Antibody Fv variants against phosphoribosyl-ATP pyrophosphatase

The target was phosphoribosyl-ATP pyrophosphatase from Saccharolobus islandicus.

Target sequence: MSNEIVDKLYKVILDRIEKRPTGSYTAEIVNKGKAYVARKVGEESVETIVASLAENKERFISEVADLIYHLLVLMALEGVTPDDIYRELERRRK

Starting Fv, numbered sequentially along each chain: VH: EVQLVQSGAEVKKPGASVKVSCKASGYTYTKIETHWVRQAPGQGLEWIGYIIPDSGSTTYRRKFQGRVTMTADTSTSTVYMELSSLRSEDTAVYYCARPPSLFSTVSYWGQGTLVTVSS VL: DVQVTQSPSSLSASVGDRVTITCRSSQSIDPSSFGNSLSWYLHKPGKAPQLLIYETSNRASGVPDRFSGSGSGTDFTLTISSLQPEDFATYYCQQQDDYLLTFGQGTKVEIK

In silico complex, binder last:
């Protein structure tokens, strides 16, 4: 239940990668290539740090959401699902 | 809070080009798309296309493909729309608009720029 | 290409009237999909458009309770429960598919 929105977002990302529709931000960044998407993850990480240290809670939440989204795109390009990540984290509990 | 401030009214002759600017003030998000929408006299709102300032990526409605060019200058937080080969039916108020975040609904609008094309 | 059709194109009404405007999209709107939505805007001459309703039924900040939206699939409705003098304007529904926007032709609400 708590990870349901992330799973739904990932499914949309996969659809955009497959169909590459005009007007899709996901399709546009994927068309620019994996290196471009990876750079976006780096940029959002920096923006998250800036929001935490120099801005406010609303900005921080927004940047974390943007970071999660771009991470999911990069994961999709690597063939990695959210479930793979959940399982790895669960493994570490043991 | 984002405020979008557009350039002033323009009067152009048929066949000319017009370039309208849209400057964002306050918090600015260069990865967020900026849309252009127009309204001709007696007509409804008509979507023209968008630009993502960060990447320069654009998509234009088919009707405008080949006549419209959108650009961005992220250092000044300004987006531009240039419409070429102007005709009288291009007389309209042109708006820039954008959402507050990725995947959210467009809610910030510029004040509008009247472009008049007269012979 | 998505087409969005409003009904009626215009109407005349008095202060206090209940007003209903309908919107039909040529493609179904899936509320579980990111970036696929139906919104309503108010537009007065000389002013920028104003967002009233987003994601079918959510009122934007500062929008009075008399405005409500509903619908699903391809059919959507904006309702003004008791029309006020400031509500005489043109109303647009707008479908969004990711960054692709489609406006209805508009509904002009005029004073009777």
């Amino acid at each position: 239940m708590s990870n349901e929105i992330v799973d739904k977002l990932y499914k949309v990302i996969l659809d955009r990668i497959e169909k590459r529709p005009t007007g899709s931000y996901t399709a546009e960044i994927v068309n620019k290539g994996k290196a471009y998407v990876a750079r976006k993850v780096g940029e959002e990480s920096v923006e998250t740090i800036v929001a935490s240290l120099a801005e406010n809670k609303e900005r921080f939440i927004s940047e974390v959401a943007d970071l999660i989204y771009h991470l999911l795109v990069l994961m999709a390009l690597e063939g990695v699902t959210p479930d793979d990540i959940y399982r790895e984290l669960e493994r570490r509990r043991k | 809070e984002v405020q979008l401030v557009q350039s002033g009214a323009e009067v152009k002759k048929p066949g000319a080009s017009v370039k309208v600017s849209c400057k964002a003030s306050g918090y600015t998000y260069t990865k967020i798309e900026t849309h252009w929408v127009r309204q001709a006299p007696g007509q409804g709102l008509e979507w023209i296309g968008y630009i993502i300032p960060d990447s320069g990526s654009t998509t234009y409605r088919r009707k405008f493909q080949g006549r419209v060019t959108m650009t961005a200058d992220t250092s000044t937080s300004t987006v531009y729309m240039e419409l070429s080969s102007l005709r009288s039916e291009d007389t309209a108020v042109y708006y820039c608009a954008r959402p507050p975040s990725l995947f959210s609904t467009v809610s910030y609008w510029g004040q509008g720029t009247l472009v008049t094309v007269s012979s | 290409d998505v087409q969005v059709t409003q009904s009626p194109s215009s109407l005349s009404a008095s202060v206090g009237d209940r007003v209903t405007i309908t919107c039909r999209s040529s493609q179904s709107i899936d509320p579980s999909s990111f970036g696929n939505s139906l919104s309503w805007y108010l537009h007065k001459p000389g002013k920028a458009p104003q967002l009233l309703i987003y994601e079918t039924s959510n009122r934007a900040s500062g929008v009075p309770d008399r405005f409500s939206g509903s619908g699903s699939g391809t059919d959507f409705t904006l309702t003004i429960s008791s029309l006020q003098p400031e509500d005489f304007a043109t109303y647009y529904c707008q479908q969004q598919d990711d960054y692709l926007l489609t406006f209805g032709q508009g509904t002009k609400v005029e004073i009777k």

All structures and binding outcomes here were predicted by computation, and none was measured in an experiment.

The first design, VH I52T/S55T, ranked far higher than the starting Fv. In CDR-H2, VH T52 kept the isoleucine's packing against target Y25 and added a hydrogen bond to target E28. VH S55 had only grazed the target, whereas T55 also bonded to target E28 and rested against Y36. Two short hydroxyl side chains meeting one carboxylate probably explained the gain, though their shares could not be separated. This design became the parent, the running best on which further edits were made.

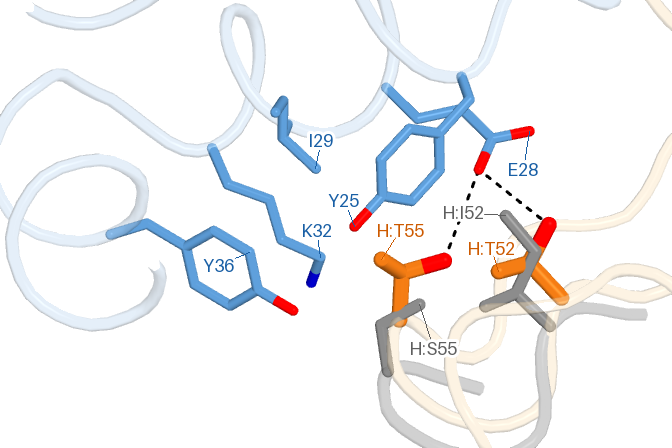
VH I52T/S55T near target Y25, E28 and Y36, with old side chains in gray, new ones in orange and target residues in blue. Throughout, dashed lines are the polar contacts of just the one model drawn; the text counts only contacts that most of the models share.

VH K31R, in CDR-H1, scored about level with the parent. The lysine had lain against target Y25 and formed salt bridges with E44 and D66. Arginine preserved these and added a bridge to target E63, but further ion pairing in this acidic patch apparently brought little. The lysine was kept.

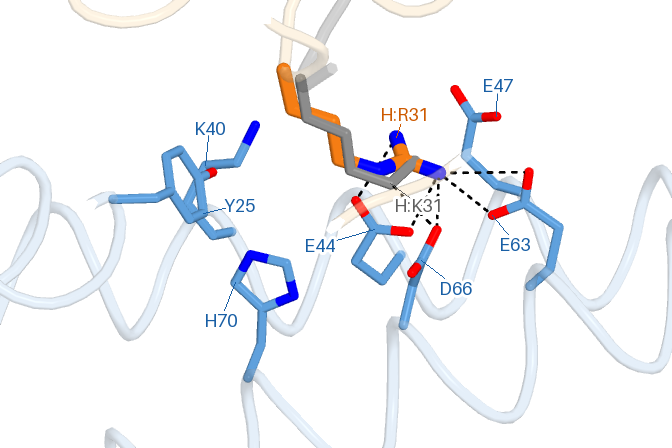
VH K31R among target Y25, E44, E63 and D66.

The pair VH Y29N/T59H was predicted to be tolerated, without advantage, and was set aside. In CDR-H1, VH Y29 had hydrogen-bonded to target R59, S62 and E63, while the shorter asparagine bonded to target D66 instead. In CDR-H2, histidine met target T22 as threonine had. The tyrosine's extensive network therefore seemed replaceable.

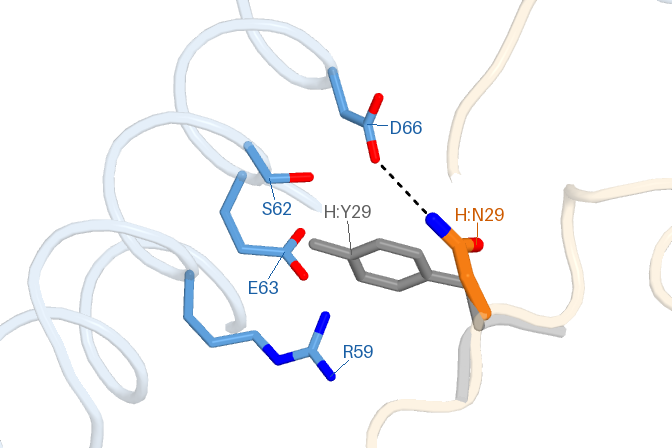
VH Y29N beside target R59, S62, E63 and D66.

With VH L102Q, the Fv was a far poorer predicted binder, and the parent stood. This CDR-H3 leucine had nestled against target Y25 and Y69. The variant could not be placed reliably on the target, so its contacts were unknown. A polar amide was plausibly a poor substitute for a hydrocarbon side chain against those aromatic rings.

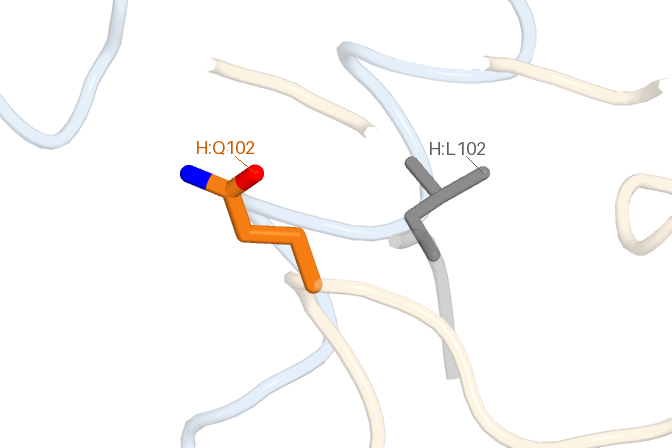
VH L102Q, with the parent superimposed on the variant's pose.

VH T55Y ranked below the parent and was dropped. The tyrosine lay along target K32 and Y36 and reached R39 with a hydrogen bond, but it gave up the threonine's bond to target E28. Contacts also shifted in CDR-H1, where VH Y27 took over hydrogen bonds to target R59 and E63 from VH Y29. The result suggested that engaging target E28 was worth more than the ring's new contacts.

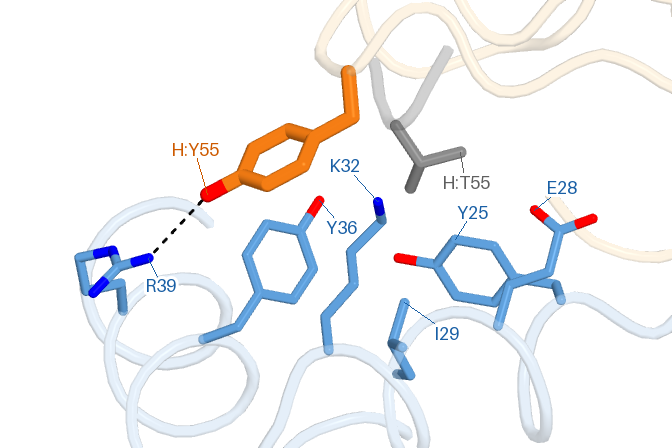
VH T55Y with target E28, K32, Y36 and R39.

Combining VH Y27N/K31Y left predicted affinity about unchanged, and neither edit was retained. VH N27 still leaned on target R59. VH Y31 kept the lysine's packing and replaced its salt bridges to target E44 and D66 with hydrogen bonds. The acidic patch thus appeared to accept a neutral donor in place of a positive charge.

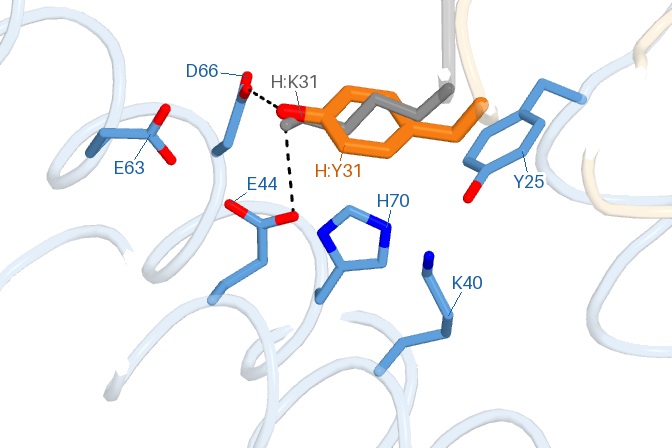
VH K31Y facing target Y25, E44 and D66.

VH Y29Q/T55R ranked alongside the parent, which stayed in place. VH Q29 only brushed the surface where the tyrosine had bonded, and VH Y27 picked up hydrogen bonds to target R59 and E63. VH R55 stretched along target Y25 and K32 and formed a salt bridge with E28. Unlike tyrosine at this position, arginine preserved a polar link to that carboxylate, which may be why its bulk was tolerated.

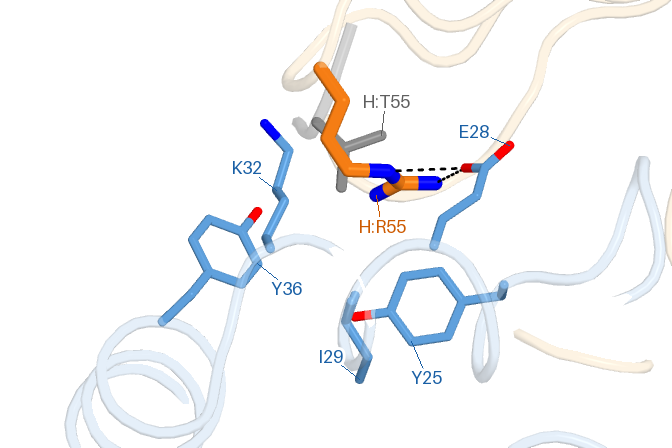
VH T55R near target Y25, E28 and K32.

The design carrying VH D54Y/VL F34I was expected to reduce affinity sharply and was discarded. In the parent, VH D54 of CDR-H2 paired with target K40, although it also sat near the like charge of E43. VL F34, in CDR-L1, covered target I5, K8, L9 and V12 on a largely nonpolar helix face. The variant had no dependable modelled pose. Loss of the salt bridge, loss of the ring's broad cover, or both could have been responsible.

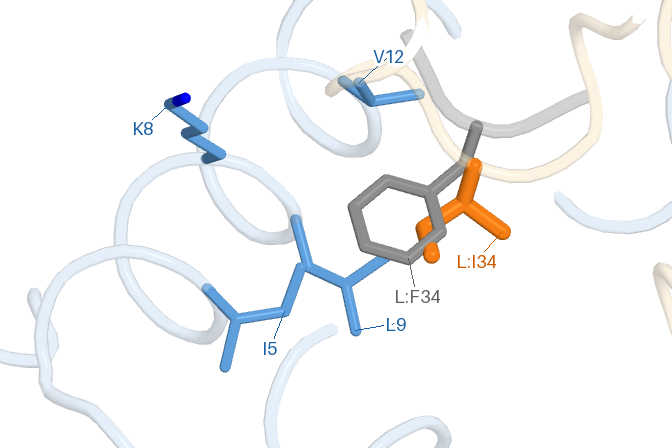
VL F34I against target I5, K8, L9 and V12.

VH Y29S/VL S32D scored above the parent, and both edits were carried forward. VH S29 made no lasting contact, abandoning the tyrosine's bonds to target R59, S62 and E63. In CDR-L1, VL S32 had scarcely reached target K8, whereas aspartate packed against it and formed a salt bridge. The new charge pair offered one explanation, but the smaller VH side chain might also have helped, and neither edit was tested alone.

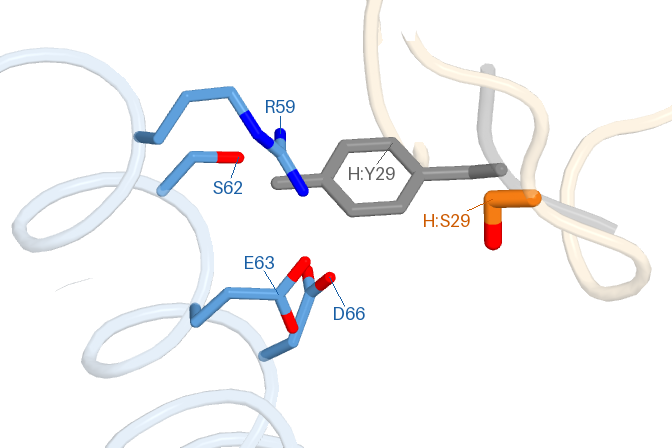
VH Y29S with target R59, S62, E63 and D66.

VH L102Y/VL D98Q was predicted to be severely damaging and was not adopted. It removed the leucine that lay against target Y25 and Y69, along with a CDR-L3 aspartate that touched target S24 and paired with R16. No trustworthy pose emerged to show new contacts. The outcome agreed with a need for leucine's shape and nonpolar character at VH 102, although the VL edit could have contributed.

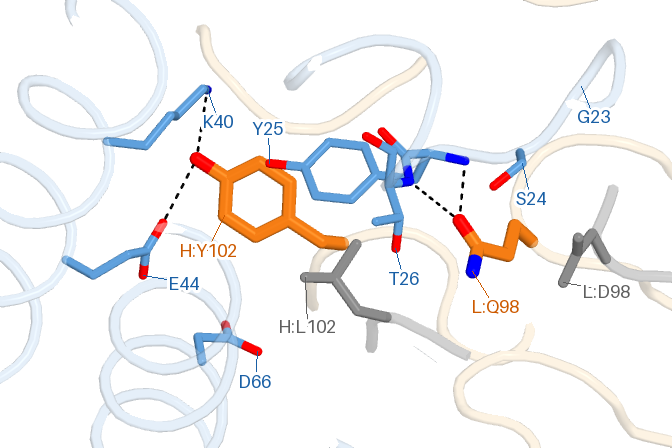
VH L102Y/VL D98Q with target S24, Y25, E44 and D66.

Two glycines, VH S57G/VL D32G, made little difference to the ranking, so the parent was kept. VH G57, in CDR-H2, lost most of the serine's contact with target E28, and VL G32 lost both the packing and the salt bridge with target K8. That this cost so little cautioned against crediting the earlier gain to that salt bridge alone.

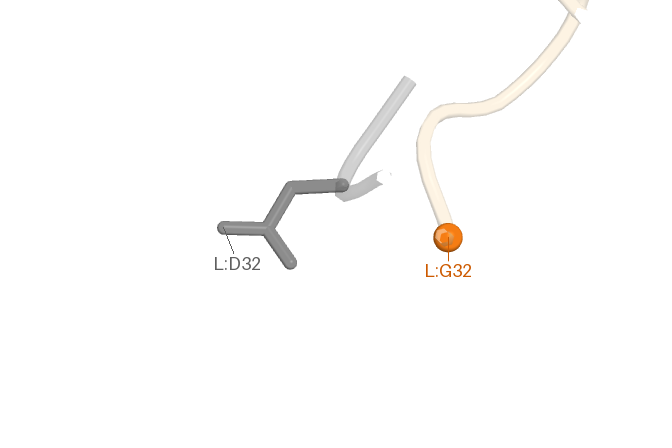
VL D32G, with the parent overlaid on the variant's pose.

VH S57A/S101R gave a slightly better predicted binder, which became the parent. Alanine sat against target E28 as serine had, and VH R101, in CDR-H3, only skimmed target S62, like the serine before it. Elsewhere, VH K31 lost a salt bridge to target E63, and VH T55 lost a backbone hydrogen bond with target K32. The contacts did not explain the small gain.

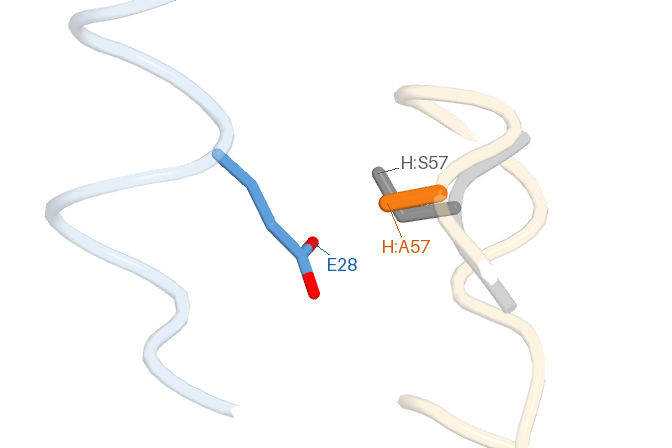
VH S57A next to target E28.

The pairing VH Y27E/VL L100Q scored below the parent and went no further. VH E27 turned the tyrosine's hydrogen bond with target R59 into a salt bridge, but brought a negative charge close to target E63. In CDR-L3, VL Q100 exchanged the leucine's packing on target T22 and G23 for a hydrogen bond to the T22 backbone. Either repulsion or lost packing might have outweighed the new polar contacts.

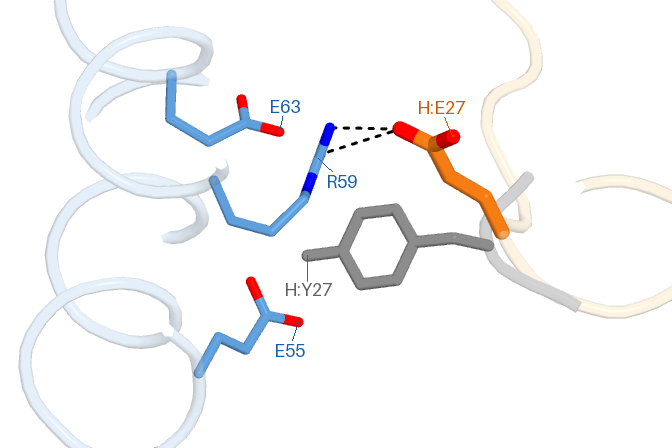
VH Y27E near target E55, R59 and E63.

VH K31N/T59N was predicted to be roughly neutral and was not carried forward. VH N31 gave up salt bridges to target E44, E47 and D66, but stayed against target Y25 and hydrogen-bonded to Y25, K40 and E44. VH N59 maintained the contact with target T22. Every residue tried at VH 31 had packed against target Y25 and made a polar contact with E44, which perhaps mattered more than charge.

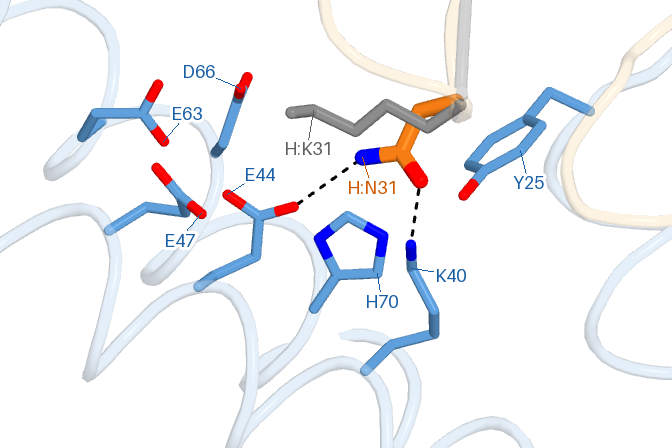
VH K31N among target Y25, K40, E44 and D66.

VL F34N/L100N was expected to reduce affinity, leaving the parent in place. VL N34 made a backbone hydrogen bond with target R16 but no longer covered I5, K8, L9 and V12. VL N100, like glutamine before it, traded packing on the target loop for a bond to the T22 backbone. Hydrogen bonds seemed an inadequate return for nonpolar contact, though the cost could not be assigned to either site.

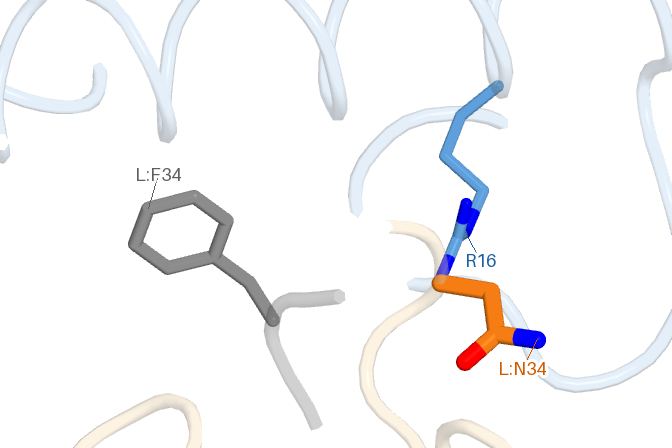
VL F34N near target R16, with the parent superimposed on the variant's pose.

With VH T55F/T59R, the design ranked far lower and was rejected. VH T55 had bonded to target E28 and packed against Y36, while VH T59 had touched target T22. The new pose was too uncertain to interpret. Phenylalanine's inability to hydrogen-bond to target E28 fitted the earlier pattern at VH 55, but arginine at VH 59 may have added to the loss.

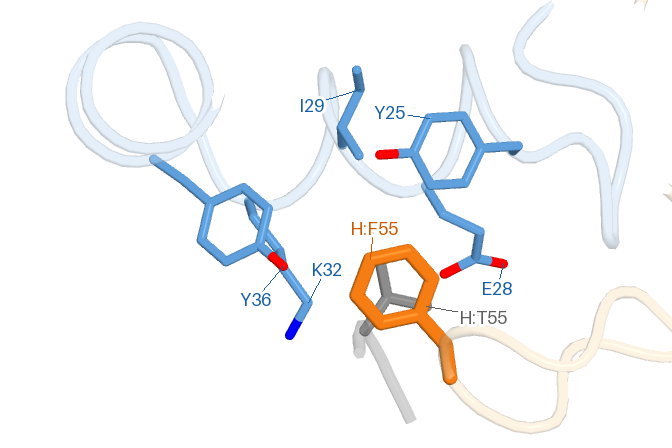
VH T55F with target Y25, E28, K32 and Y36.

The single edit VL Y99L ranked slightly higher than the parent and was kept. This CDR-L3 leucine preserved the tyrosine's main-chain hydrogen bond with target G23 and its packing against G23 and Y25. Its neighbour VL D98 lost the salt bridge to target R16, but gained contact with G23 and a hydrogen bond to the Y25 backbone. The smaller side chain may have let the two loops settle together a little better.

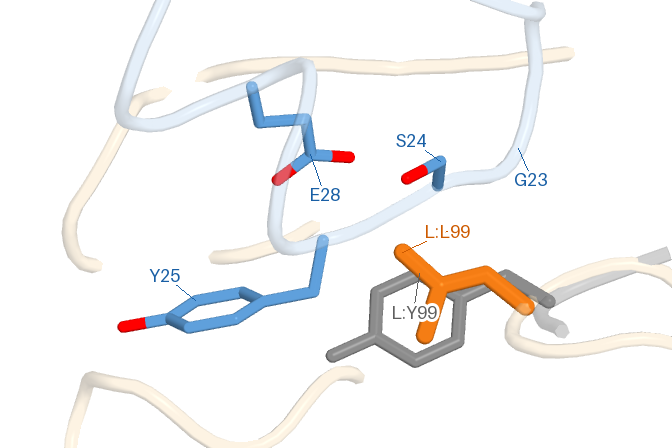
VL Y99L beside target G23, S24 and Y25.

That design was the best overall. It carried VH Y29S/I52T/S55T/S57A/S101R and VL S32D/Y99L, ranked far above the starting Fv, and had a confidently predicted interface.

Final Fv: VH: EVQLVQSGAEVKKPGASVKVSCKASGYTSTKIETHWVRQAPGQGLEWIGYITPDTGATTYRRKFQGRVTMTADTSTSTVYMELSSLRSEDTAVYYCARPPRLFSTVSYWGQGTLVTVSS VL: DVQVTQSPSSLSASVGDRVTITCRSSQSIDPDSFGNSLSWYLHKPGKAPQLLIYETSNRASGVPDRFSGSGSGTDFTLTISSLQPEDFATYYCQQQDDLLLTFGQGTKVEIK

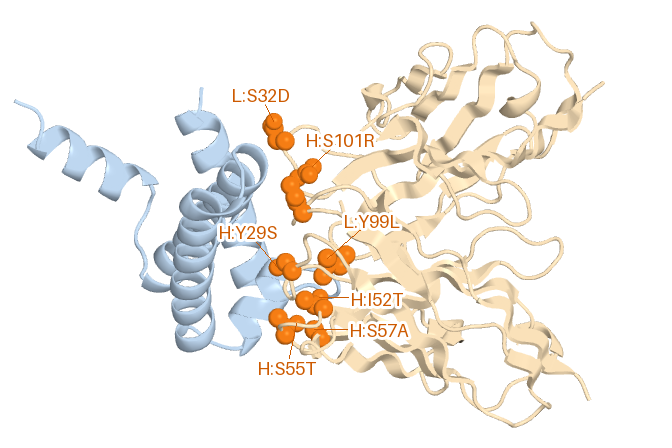
The final complex, with the target in pale blue, the Fv in pale orange and side chains that differ from the start as orange spheres.

Taken together, the predictions favored polar partners for target E28, supplied by VH Y50, T52 and T55, and the two threonines jointly gave the largest gain. They also favored nonpolar packing, most clearly from VH L102 against target Y25 and Y69, with VH F103 alongside. Paired edits pointed, less firmly, to VL F34 on the target helix from I5 to V12, VL L100 on the target loop at G23, and aspartates at VH 54, opposite target K40, and at VL 98. At VL 99, leucine was slightly preferred to tyrosine.

Other positions allowed more freedom. VH 31 accepted charged or neutral hydrogen-bond donors facing target E44, VH 29 needed no steady contact, small residues served at VH 57, and the salt bridge from VL D32 appeared dispensable. The predictions disfavored glutamine at VH 102, aromatic residues at VH 55, and designs that replaced the nonpolar side chains at VL 34 and VL 100 with amides, even when these brought new hydrogen bonds.